# Shaping a minibinder against a lipoate–protein ligase

How does a small protein hold on to a surface where oily and charged groups lie side by side? Our site offered aromatic rings, carboxylates, lysines and exposed backbone, and any polar group buried there would need a partner to replace its water. The target was a lipoate–protein ligase from Candidatus Thermoplasmatota, possibly a single domain of it.

Target sequence: MIMKIKSIYKVPDGKLLKINADIDETNDTIKDININGDFFAYPEESITELEKILQQKNFKRKDIIKIITTFIESKKVQFIGIDAESLTEAIMRCE

Starting binder, 71 residues: QPSPPTEKEIKALEELLKSLGFEKIEVREDKNGDRVMVMEKNGKSAELNLDKHDDEKNYGTRQLAEAIKKV

Predicted structure:
Amino acid sequence: MIMKIKSIYKVPDGKLLKINADIDETNDTIKDININGDFFAYPEESITELEKILQQKNFKRKDIIKIITTFIESKKVQFIGIDAESLTEAIMRCE
Amino acid sequence: QPSPPTEKEIKALEELLKSLGFEKIEVREDKNGDRVMVMEKNGKSAELNLDKHDDEKNYGTRQLAEAIKKV
């Protein structure tokens, strides 16, 4: 069964984030996630690629922060207005 | 609900652009009252309007990418 959750999170000293996620309730994993916000990212495709990487991953703070941090480092992503911690917080606030 | 960039975000944009080889990075006001970041690379210039926003997904990111590509 799929649980549809969402959050709206104003990053302190940063941008507004709106997250929509579909969670597989049988194993508590992310089936799909959409990350919206008025932040900047470089390279251009970074947030869309991160959305794909998060698919089939555990919906747990520890797993999500590690995935995002690793993605930023390995792909040399620059986020402006958000960061790995604030994005993780926005995701975990989904309900 | 667009948020104009803060001073922290403008500084981060400047640092990103410097890391990509841009020079003469400054913020000025255009005739409409919008803040515009102006930058140069290889003798070519580009602009990023800091006060234009849209609800489209990735709007800010695409505007940044378009400014970078003009050079």

All structures and binding effects were computed, and none was measured. Each mutant was built on, and compared with, the best binder so far, which I'll call the parent sequence.

## The rim of the site

What p.Ala65Ser produced was essentially unaltered predicted binding. Ala65, in the binder's second helix, rested against the target's Glu44, and serine kept that contact while adding a hydrogen bond. Such a bond competes with water, which may be why it bought nothing. The mutation was not kept.

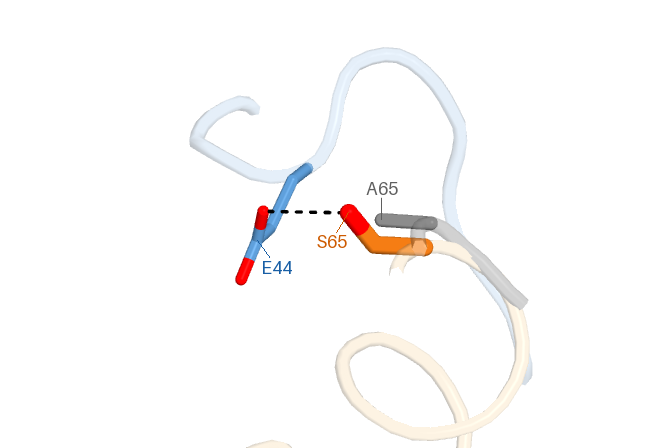
Close-up of p.Ala65Ser with target Glu44, showing the old side chain in gray, the new one in orange and the target in blue. The close-ups each come from a single predicted structure, whose polar contacts are dashed; the text follows the consensus of the predictions, so the two can differ.

In the p.Pro2Asn variant, the modelled interaction was preserved. The binder's loop proline only grazed the target's Asp38. Asparagine settled against it more fully, but to no clear benefit, and proline stayed.

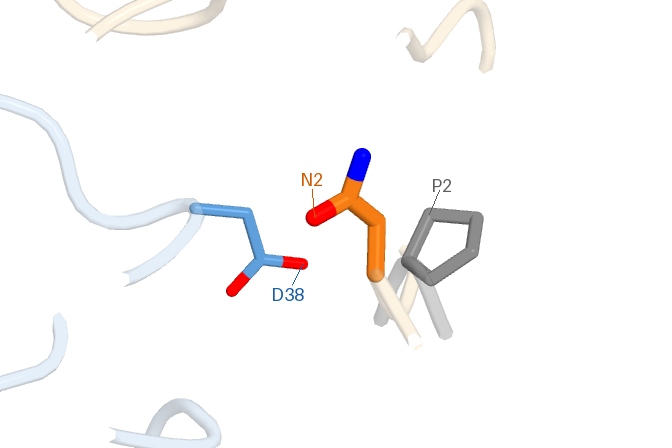
The p.Pro2Asn mutation beside target Asp38.

Next came p.Lys8Ser, with no real change in predicted affinity. Lys8, in the binder's first helix, had no lasting partner, and serine merely brushed the target's Asp13. Little was at stake, and the parent sequence stood.

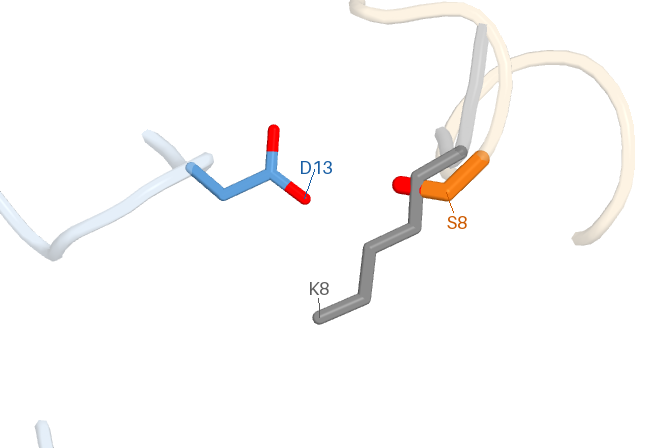
The p.Lys8Ser mutation beside target Asp13.

For p.Arg62Glu, binding was expected to be weaker than the parent's. Arg62, in the binder's second helix, had lightly touched the target's Glu44, whereas glutamate made no stable contact. Reversing the charge near that carboxylate plausibly cost more than a new contact between binder Lys57 and target Asn36 returned. Arginine remained.

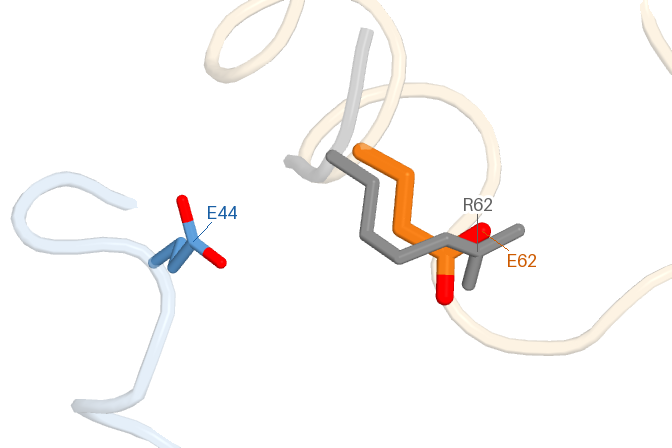
The p.Arg62Glu mutation beside target Glu44.

When p.Thr6Asp was applied, predicted binding persisted about unchanged. Both side chains only skimmed the target's Asp13 from this loop position. Elsewhere, binder Lys57 exchanged its hydrogen bond to the backbone of target Ile35 for contact with target Asn36. The mutation was set aside.

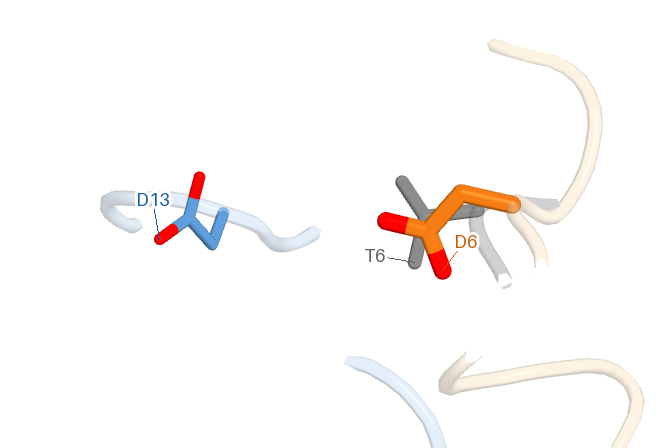
The p.Thr6Asp mutation beside target Asp13.

## The third strand and second helix

What p.Ala46Ser produced was tighter predicted binding. Neither alanine nor serine, in the binder's third strand, touched the target consistently, so the contacts did not explain the gain. An effect on the binder's own fold was possible. This mutant became the parent sequence.

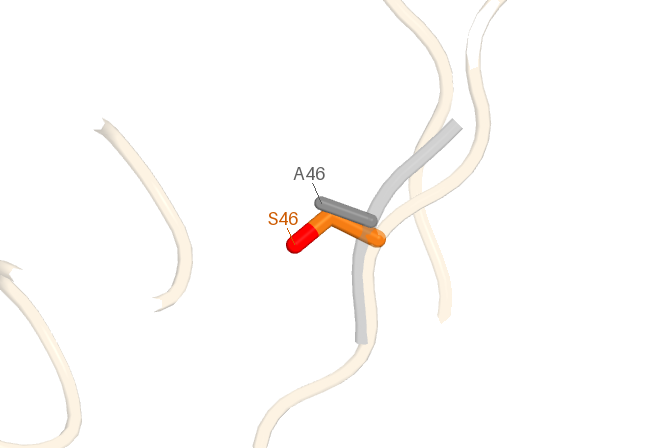
The p.Ala46Ser mutation, with no target residue close enough to draw.

In the p.Thr61Phe variant, the computed interaction was greatly weakened. Thr61, in the binder's second helix, had hydrogen-bonded to the backbone of target Phe39 and Ala41 and nestled against Ala41 and Glu44. Phenylalanine lay against target Phe39, Phe40, Ala41 and Ile47 and had a backbone-to-backbone bond with Phe39, but the Ala41 bond was gone.

Binder Lys57 also lost its hydrogen bond to target Asn34 and its salt bridge to Glu51, while binder Pro2 closed on target Asp38. I'd infer that a bulky ring with no hydroxyl disturbed a close polar fit. Threonine stayed.

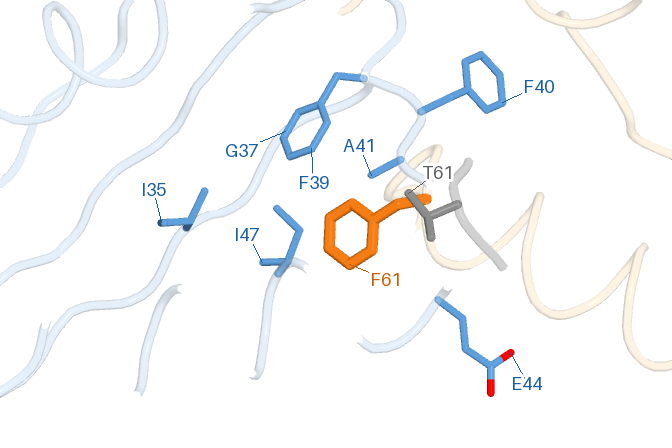
The p.Thr61Phe mutation among target Ile35, Gly37, Phe39, Phe40, Ala41, Glu44 and Ile47.

With p.Gly60Ala, the prediction was a gain of affinity. The binder's glycine had scarcely reached target Phe39 and Phe40, whereas alanine's methyl group sat against Phe40. It probably filled a small hydrophobic gap, and alanine also favors a helix more than glycine does. The mutation joined Ser46 in the parent sequence.

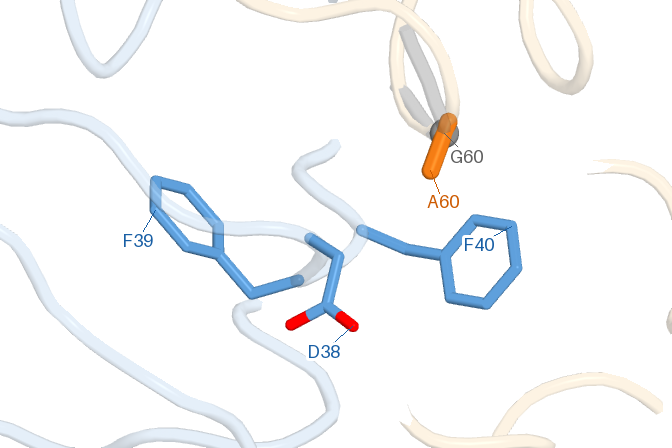
The p.Gly60Ala mutation beside target Asp38, Phe39 and Phe40.

For p.Ala65Ser, now on this updated parent, expected binding was on par. Serine again added a hydrogen bond to target Glu44, and binder Ser3 came against target Lys15. The extra contacts brought no clear advantage, so alanine remained.

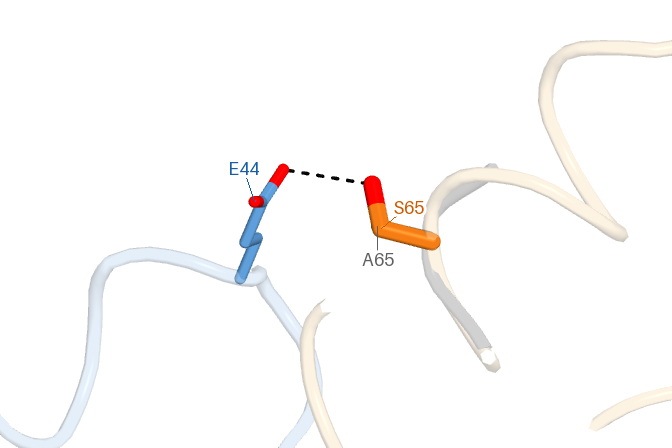
The p.Ala65Ser mutation on the updated parent, beside target Glu44.

## Loops and helix flanks

When p.His53Phe was applied, the modelled interaction weakened. Neither residue at this binder loop position held on to the target, yet binder Lys57 lost its bonds to target Asn34, Ile35 and Glu51. Binder Asp55 now met target Leu16 and Lys18, and binder Pro4 gained a backbone hydrogen bond to target Lys15. The loop seemed to have rearranged at the expense of Lys57, and histidine was retained.

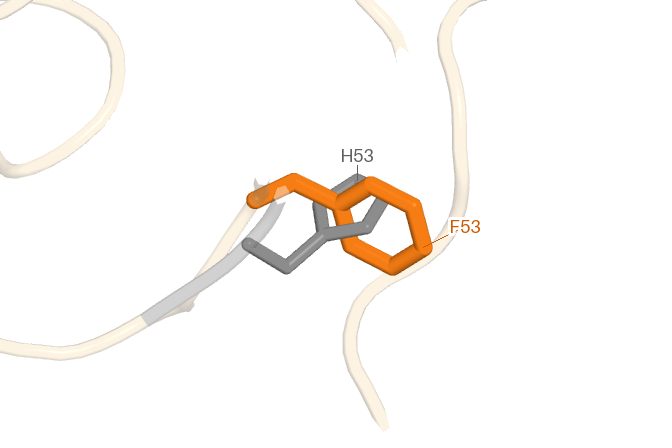
The p.His53Phe mutation, with no target residue close enough to draw.

What p.Leu20Tyr produced was weaker predicted binding. Leucine and tyrosine both leaned on the target's Tyr42 from the binder's first helix, but in the mutant, binder Leu16 lost its own contact with that ring. The larger side chain may have crowded its neighbor away. Leucine stayed.

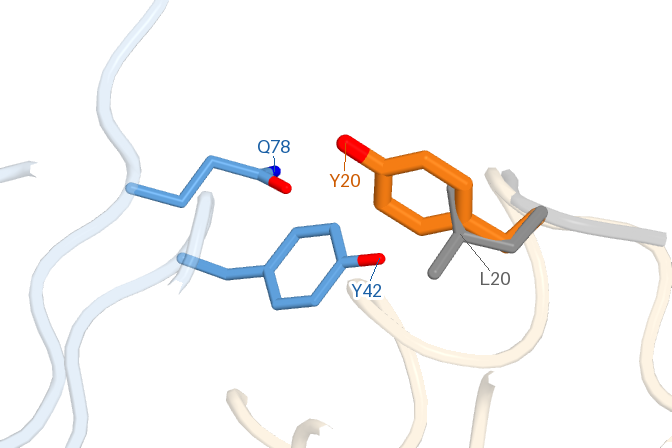
The p.Leu20Tyr mutation beside target Tyr42 and Gln78.

In the p.Gln63Glu variant, the predicted interaction was preserved. This position in the binder's second helix engaged the target neither before nor after. Binder Lys57 let go of the target's Ile35 backbone, apparently at little cost. The parent sequence stood.

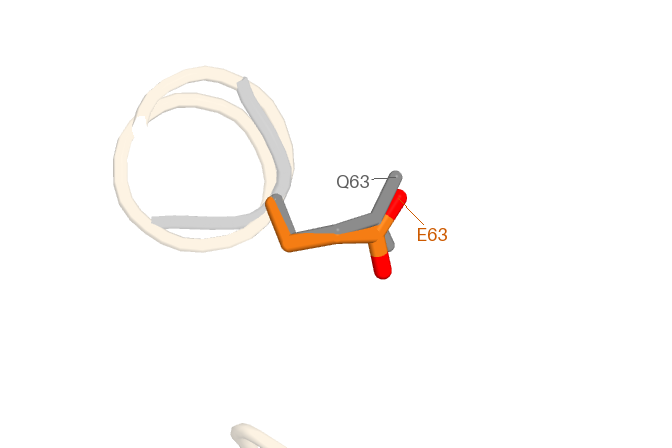
The p.Gln63Glu mutation, with no target residue close enough to draw.

Then came p.Glu23Asp, with no appreciable change in predicted affinity. It shortened an acidic side chain in a binder loop, where neither version had a steady target partner. It was not carried forward.

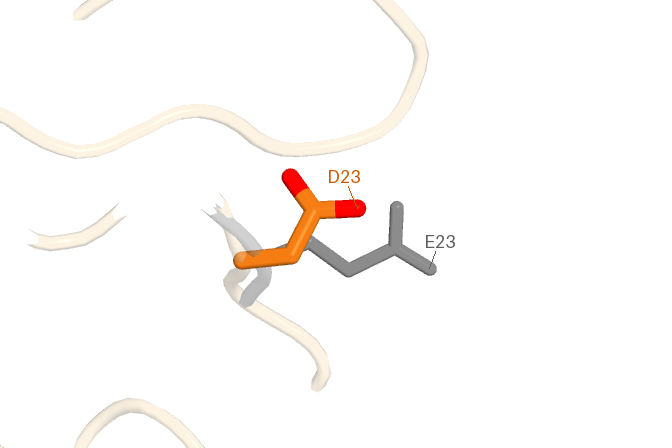
The p.Glu23Asp mutation, with no target residue close enough to draw.

For p.Lys69Glu, expected binding was comparable to the parent's. Lys69, in the binder's second helix, had formed a salt bridge with target Glu44, and glutamate gave up that contact entirely. The pair was presumably exposed enough for water to screen it. Lysine remained.

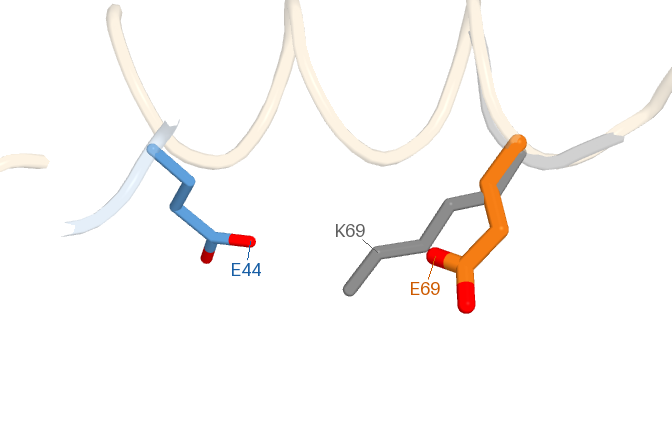
The p.Lys69Glu mutation beside target Glu44.

## Around the target's Lys15 and Glu51

When p.Glu9Tyr was applied, the computed interaction weakened sharply. Glu9, in the binder's first helix, had lain against target Lys15, Ile80 and Gly81 while forming a salt bridge with Lys15. Tyrosine kept those neighbors and reached target Phe40, and binder Leu16 picked up target Ile80, but the salt bridge vanished. Extra packing apparently could not replace the charge pair, though bulk may also have hurt. Glutamate stayed.

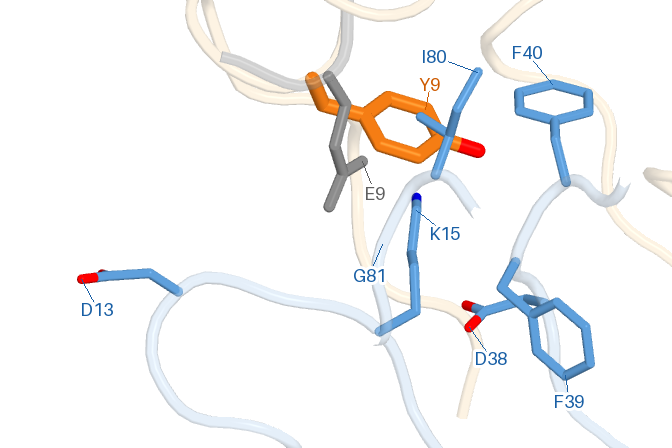
The p.Glu9Tyr mutation among target Asp13, Lys15, Asp38, Phe39, Phe40, Ile80 and Gly81.

What p.Ser3Asp produced was much the same predicted binding. This binder loop residue made backbone hydrogen bonds with target Lys15 and Asp38, and aspartate preserved them while adding a salt bridge to target Lys10. That pair may have been too solvated to matter. Serine was retained.

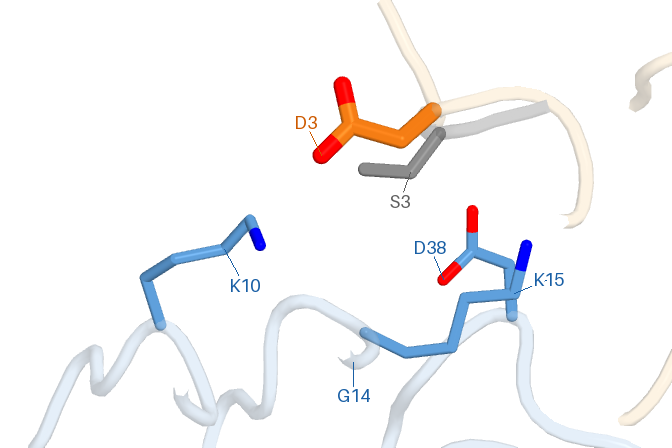
The p.Ser3Asp mutation among target Lys10, Gly14, Lys15 and Asp38.

In the p.Lys57Leu variant, the modelled interaction was weakened. From its loop, the binder's lysine had hydrogen-bonded to target Asn34 and the Ile35 backbone and paired with Glu51. Leucine, lacking an amino group, simply rested on target Asn36. A new bond from binder Asn58 to the backbone of target Gly37 evidently fell short of compensating, and lysine stayed.

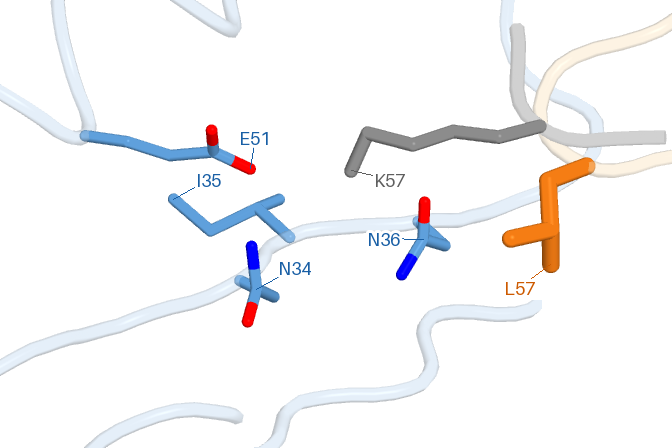
The p.Lys57Leu mutation among target Asn34, Ile35, Asn36 and Glu51.

## The interface as a whole

The best design was p.Ala46Ser + p.Gly60Ala. It was predicted to bind better than the starting sequence, with a confidently modelled interface.

Final sequence: QPSPPTEKEIKALEELLKSLGFEKIEVREDKNGDRVMVMEKNGKSSELNLDKHDDEKNYATRQLAEAIKKV

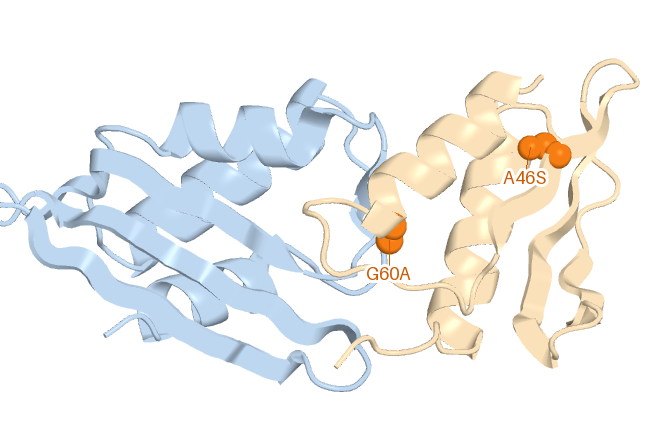
The whole final complex, with the target in pale blue, the binder in pale orange and the side chains that differ from the start as orange spheres.

So what did this target want? The predictions favored a snug hydrophobic layer, with binder Leu13, Ala60 and Leu64 on target Phe40, binder Leu16, Leu20 and Ile68 on target Tyr42, and binder Ala12 and Leu13 on target Ile80. Of these positions, only 20 and 60 were varied.

Around that layer, they favored an acid at binder position 9 for target Lys15, a lysine at 57 for target Asn34, Ile35 and Glu51, and a small hydroxyl-bearing residue at 61 for the target's backbone. They also preferred serine at 46, for reasons the contacts left open.

They argued against aromatic replacements at binder positions 9, 20, 53 and 61, leucine at 57 and glutamate at 62. Adding polar contacts at positions 3 and 65, or removing one at 69, made little predicted difference, so each bond had to be judged by its surroundings.